Side-chain changes in a minibinder against a flavobacterial lipocalin-like protein

An exposed strand edge offers a binder backbone hydrogen bonds, but it leaves open which side chains should surround them. At this site on a lipocalin-like domain-containing protein from Flavobacteriia, the edge lies among nonpolar side chains, acidic residues and a glycine-rich loop, each with different chemical demands. A 79-residue minibinder was altered in steps against this surface, always starting from the best sequence so far, called the working design. All structures, and all judgments of whether a change helped, hurt or preserved binding, were computed rather than measured.

Target sequence: MKRILTLLLIGFLISSCSNDDDISNQIIGNWKLTEAKFYGIEGEGSIDYSDENIIYNFKANGILVVSGGDNAGYTNGEYEYFFGEDHLGGNTDPKVLLVKINNSKWTYDLTNKKMTLGQSYVDGPNLIFERK

Starting binder: ENLFEIVEARFTEDNKDFKLVDVREERDGDKRTFYLRFKDGNKIRKFSVTIPLEPDKKEYRFTFSLGNMTHSVRLRLIN

At the start, K46, S48 and T50 in the binder's fourth strand paired with the backbone of target D48, S46 and E44. Binder R45 and K46 formed salt bridges with target E52 and D51. Binder F47 and F64 rested against target I47, and binder F62 and F64 against target F38.

The first step combined S to T at position 48 with F to D at position 62, and predicted binding stayed about the same. Threonine kept the backbone bond to target S46. In the fifth strand, aspartate gave up phenylalanine's contact with target F38 but hydrogen-bonded to the backbone of target I41, E42 and G43. Polar contacts may have offset lost packing, although the two changes were not separated. Neither was kept.

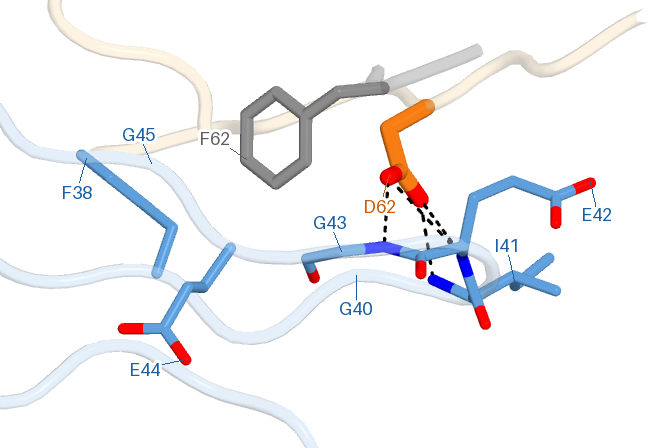
F to D at position 62, with the old side chain in gray, the new one in orange, and target F38 and G40 through G45 in blue. These views use one predicted model apiece and draw its polar contacts as dashes; a bond that most other predictions lack is treated as absent in the text.

Changing S to A at position 48 made little difference to the prediction. Both residues bonded to target S46 through the backbone alone, so the serine hydroxyl apparently contributed little. The starting sequence remained the working design.

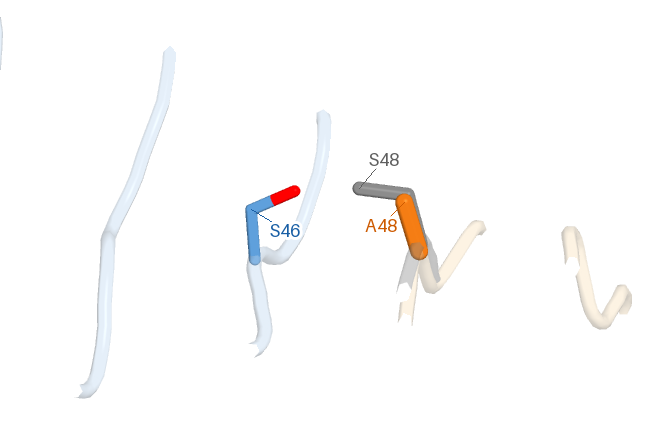
S to A at position 48, beside target S46.

With V to K at position 49, the binder was predicted to bind far more weakly. This fourth-strand valine had only grazed target E44 and G45. Lysine lay against E44 and bonded to the backbone of target G43, but binder F62 lost contact with E44 and G45, and binder F64 with target I47. The long, charged side chain may have disturbed the neighboring aromatic packing, and it was dropped.

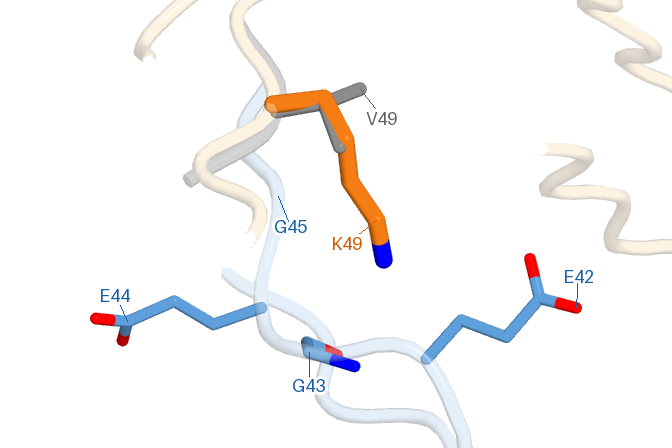
V to K at position 49, with target E42 through G45.

The change of F to I at position 47 was predicted to strengthen binding. Both side chains sat against target I47, but with isoleucine, binder E13, F64 and L66 gained contacts with target N71, G45 and G73, respectively. The salt bridge from binder K57 to target E42 was lost. A compact, branched residue suited to a strand may have let the surfaces settle together. This became the working design.

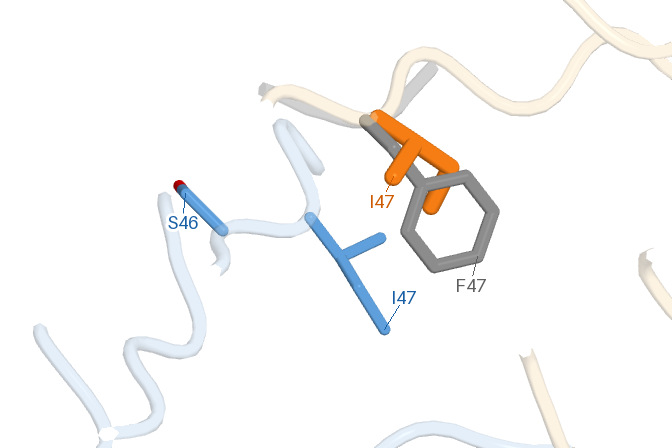
F to I at position 47, with target S46 and I47.

Next, V to F at position 7 together with S to T at position 48 came out ahead in the prediction. Position 7, in the first strand, made no lasting target contact with either residue. Threonine retained the strand pairing and added hydrogen bonds to the backbone and side chain of target S46. The binder shifted, bringing its F11 onto target I47, its I47 onto target F38 and its K43 onto target D70. The new bonds offer a plausible explanation, but this step could not divide the credit. Both changes entered the working design.

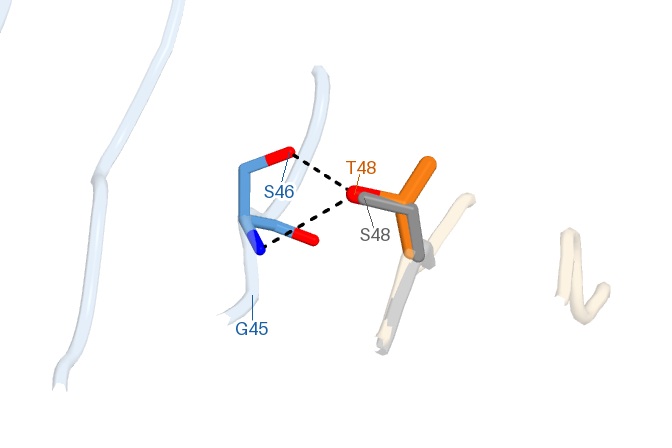
S to T at position 48, with target G45 and S46.

Changing F to I at position 62 made the design less likely to bind, by the model. Phenylalanine had spread across target F38, Y39, G40, G43 and E44, whereas isoleucine reached only E42 and G43. The binder moved, and its R45 lost a salt bridge with target D70. The smaller nonpolar side chain seemed unable to cover the loop, and phenylalanine stayed.

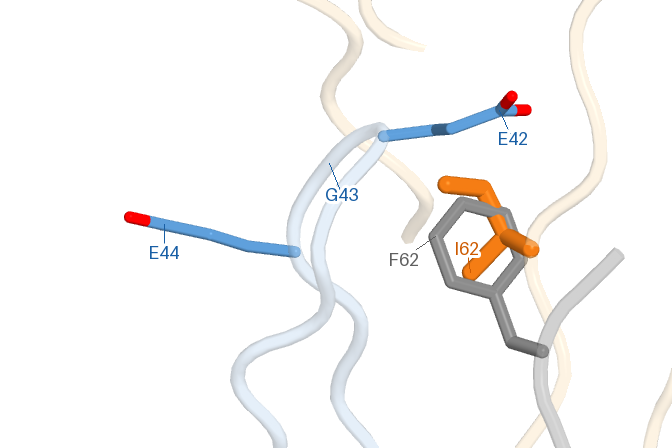
F to I at position 62 near target E42, G43 and E44, with the old binder superimposed on the new pose.

The pairing of I to A at position 47 with M to S at position 69 was computed to be unfavorable. Alanine no longer fitted against target F38 and I47, and serine, in the sixth strand, only brushed target G73, where methionine had rested. Both changes removed nonpolar contact, so either could have been responsible. Neither was retained.

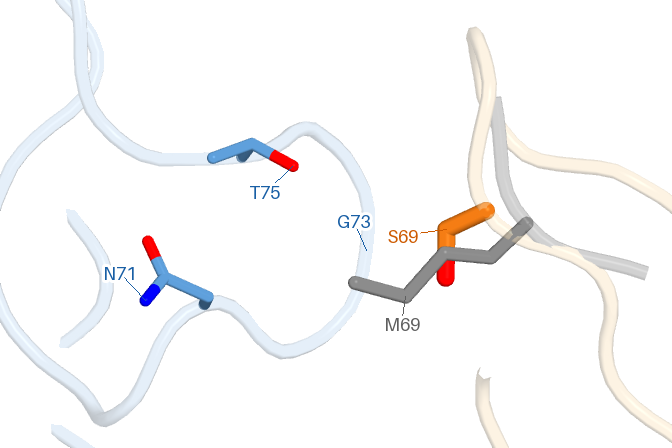
M to S at position 69, with target N71, G73 and T75.

A change of T to P at position 63 left predicted binding essentially level. This fifth-strand threonine had scarcely reached target D123, and proline made no persistent contact. Proline often disrupts strands, but here there was little direct interaction to lose. The working design was unchanged.

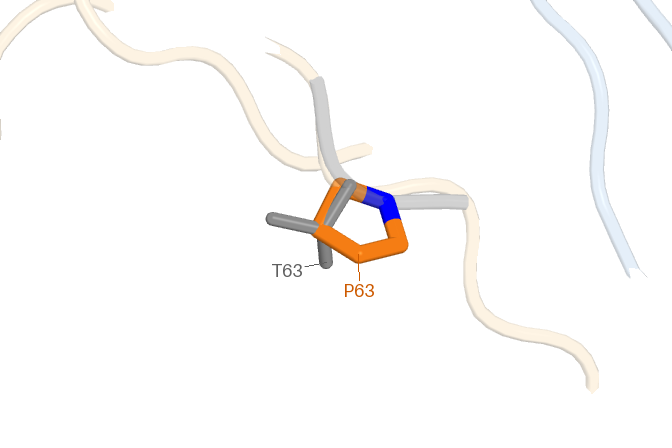
T to P at position 63, with no target residue near enough to show.

The change of R to A at position 32 was predicted to weaken binding and was discarded. Neither residue, in the third strand, held a contact with the target, so local contacts did not explain the result. The effect may have been indirect, since the binder shifted and its F11, K43 and I47 lost their hold on target I47, D70 and F38, respectively.

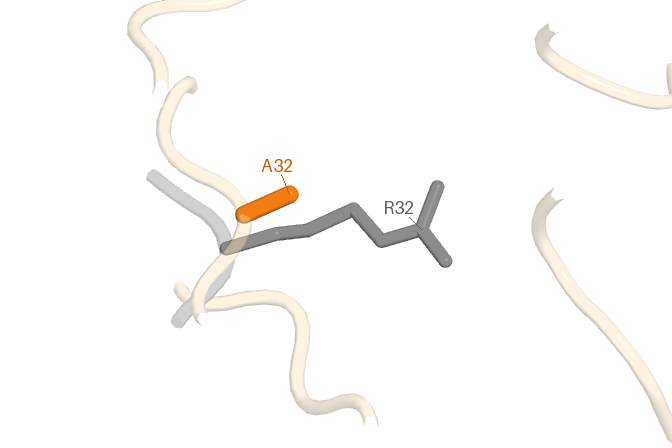
R to A at position 32, with no target residue within drawing range.

With Y to H at position 60, the design came out far behind in the prediction. Both rings lay against target E42 from the fifth strand. Elsewhere, binder R45 lost its bridge to target D70 and binder I47 left target F38. The larger tyrosine ring may have supported the interface better, though the contacts did not account for so large a loss. Tyrosine was kept.

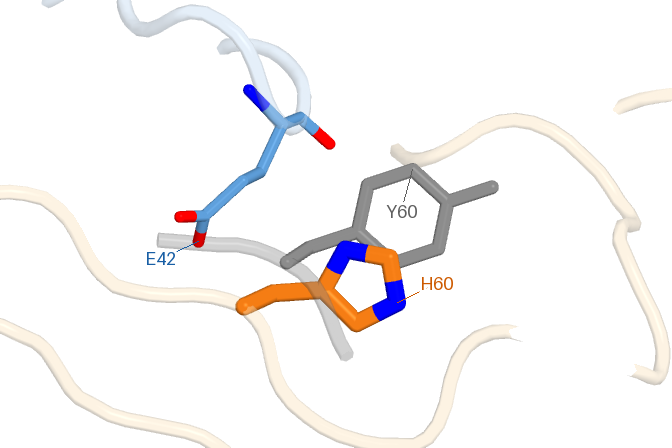
Y to H at position 60, beside target E42.

Combining E to M at position 13 with I to T at position 47 gave a binder predicted to bind more weakly. In the first strand, glutamate had only skimmed target Y49, while methionine settled against target D70 and N71. Threonine, however, lost isoleucine's packing on target F38 and I47, and binder K43 and R45 disengaged from D70 as the pose changed. As with alanine, too little nonpolar bulk at position 47 was a possible cause, but it was not tested alone. The pair was set aside.

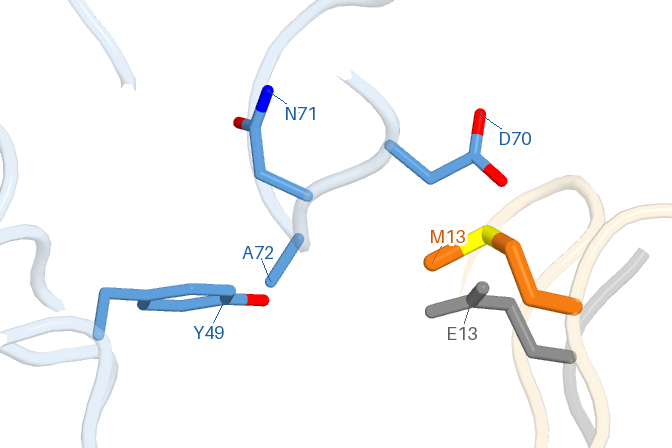
E to M at position 13, with target Y49, D70, N71 and A72.

The step joining E to N at position 13 with S to Q at position 65 was computed to be strongly unfavorable. Asparagine made no stable target contact, and glutamine, in the fifth strand, exchanged faint contacts with target Q119 and P125 for one with A72. Binder K43 and R45 again lost target D70. The marginal contacts at the changed positions explained little, and neither change was adopted.

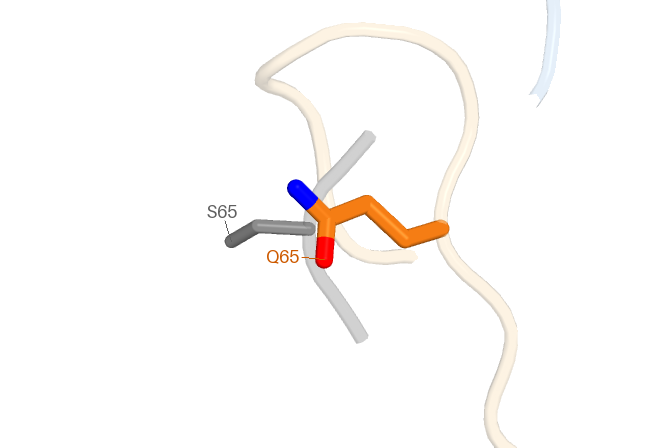
S to Q at position 65, with the old binder overlaid on the new pose and no target residue close enough to show.

Changing S to T at position 65 was about neutral in the model. Threonine remained at the fringe of target P125, and the rest of the interface was undisturbed, as might be expected for a conservative change at a peripheral position. Serine stayed in the working design.

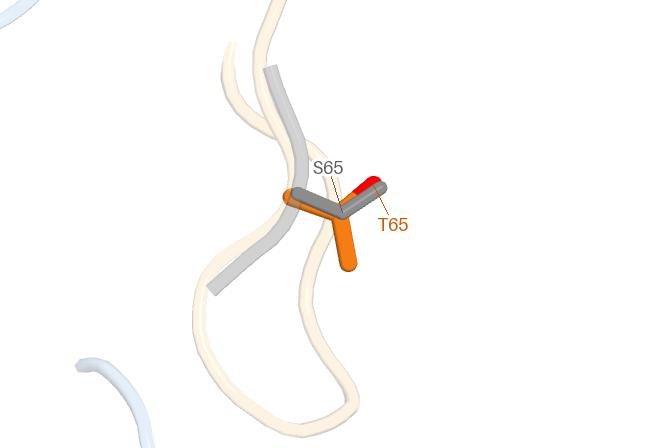
S to T at position 65, with no target residue near enough to draw.

After a change of G to L at position 67, the design was less likely to bind, by the model. This loop glycine had lightly touched target Y74. Leucine pressed against target G73, but the binder shifted, placing its acidic D14 beside target D70 while its K43 and R45 lost that residue. Trading attraction for repulsion probably outweighed the added packing, so glycine was retained.

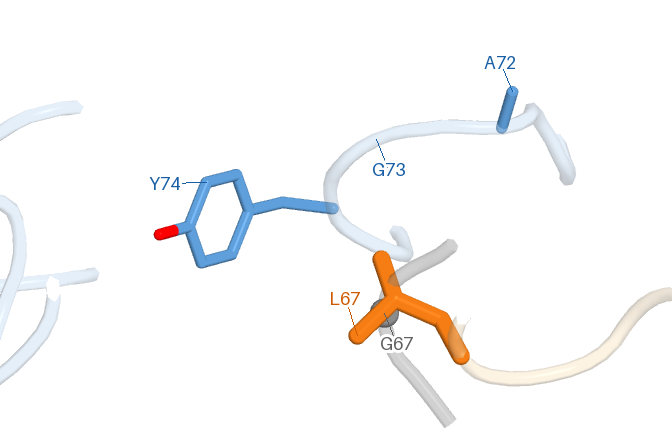
G to L at position 67 near target A72, G73 and Y74, with the old binder superimposed on the new pose.

The change of F to W at position 62 came out behind in the prediction. Tryptophan kept all of phenylalanine's partners and added target E42 and G45. Yet the binder moved, separating its F11 from target I47, its I47 from target F38 and its R45 from target D70. The larger ring appeared to gain local contact at the expense of the overall fit, and it was not kept.

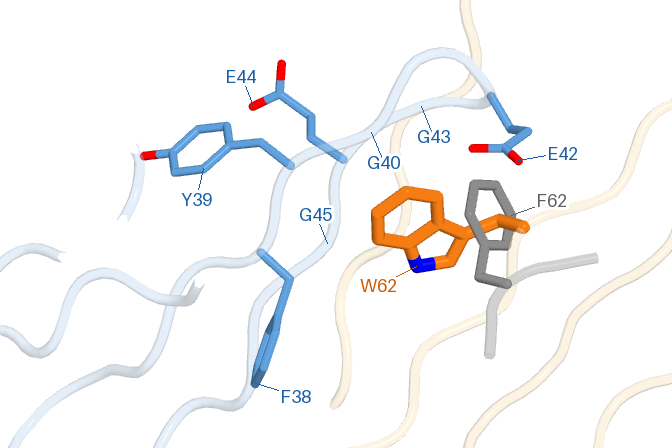
F to W at position 62 with target F38 through G40 and E42 through G45, the old binder overlaid on the new pose.

Changing T to V at position 48 was predicted to weaken binding greatly. Valine has nearly the same shape, with a methyl group in place of the hydroxyl. It kept the backbone pairing with target S46 but lost the side-chain hydrogen bonds, and the shifted binder's K43 and R45 let go of target D70. This suggested that the hydroxyl mattered when positioned to bond, as the dispensable serine hydroxyl had not been. Threonine remained.

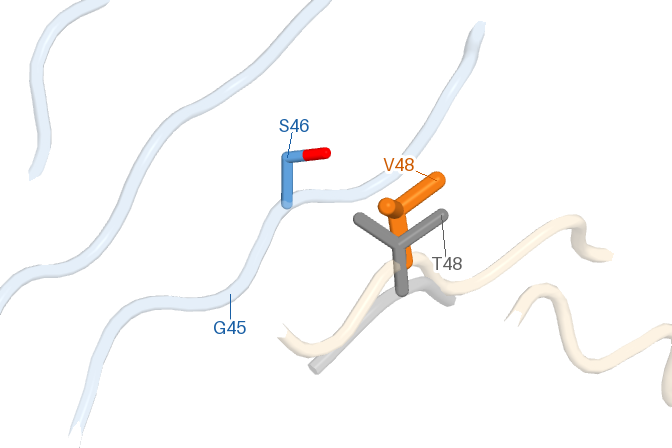
T to V at position 48, with target G45 and S46.

Together, R to A at position 32 and F to E at position 62 made the design far less likely to bind, by the model. Position 32 still lay away from the target. Glutamate bonded to the backbone of target E42 and G43 but abandoned F38 and Y39, and the binder shifted, losing its contacts with target D70. Because the alanine alone had cost less, glutamate probably added to the damage, even though the shorter aspartate had been tolerated in an earlier background. Both changes were rejected.

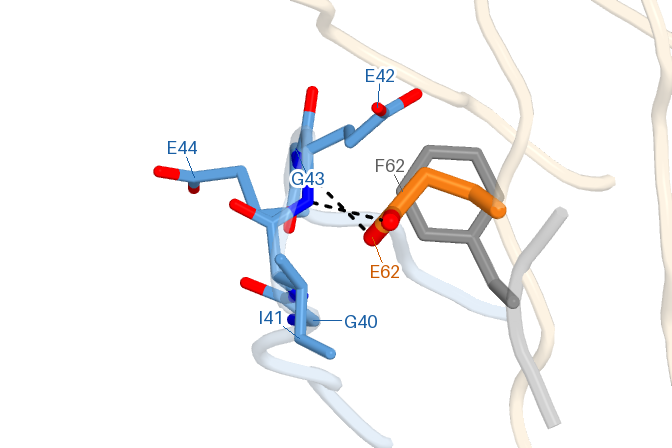
F to E at position 62 near target G40 through E44, with the old binder superimposed on the new pose.

The best design overall was the one from the fifth step, carrying V to F at position 7, F to I at position 47 and S to T at position 48. It was predicted to bind far more tightly than the start, and its interface was modelled with confidence.

Final binder: ENLFEIFEARFTEDNKDFKLVDVREERDGDKRTFYLRFKDGNKIRKITVTIPLEPDKKEYRFTFSLGNMTHSVRLRLIN

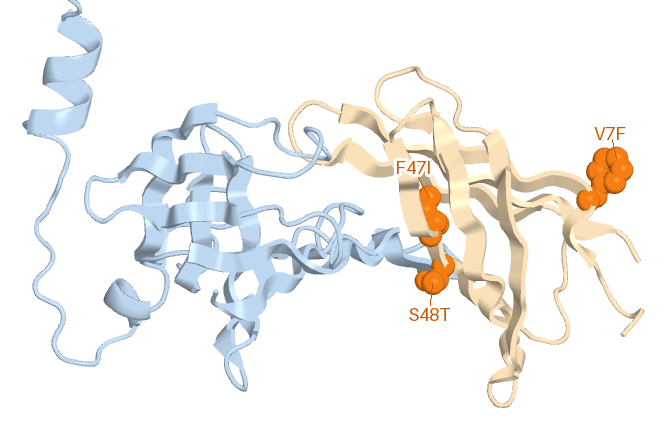
The final complex, with the target in pale blue, the binder in pale orange and the side chains that differ from the start as orange spheres.

The predictions favored a binder that paired with the target's strand edge through positions 46, 48 and 50, with threonine at 48 adding hydrogen bonds to target S46. They favored a branched, nonpolar isoleucine at 47 against target F38 and I47, and tyrosine over histidine at 60 beside target E42. At 62, phenylalanine suited the glycine-rich loop better than isoleucine or tryptophan, while acidic residues, tried only alongside other changes, gave mixed results. Binder F11, F64 and L66 extended the nonpolar surface, and basic K43, R45 and K46 met the target's D70, E52 and D51, although none of these binder positions was varied.

The predictions argued against lysine at binder position 49, valine at 48, leucine in place of the loop glycine at 67 and removal of the distant R32, and less certainly against small or polar residues at 47. Added contact at one position tended not to improve predicted binding when it displaced the packing on target F38 and I47 or drew the binder's basic side chains away from target D70.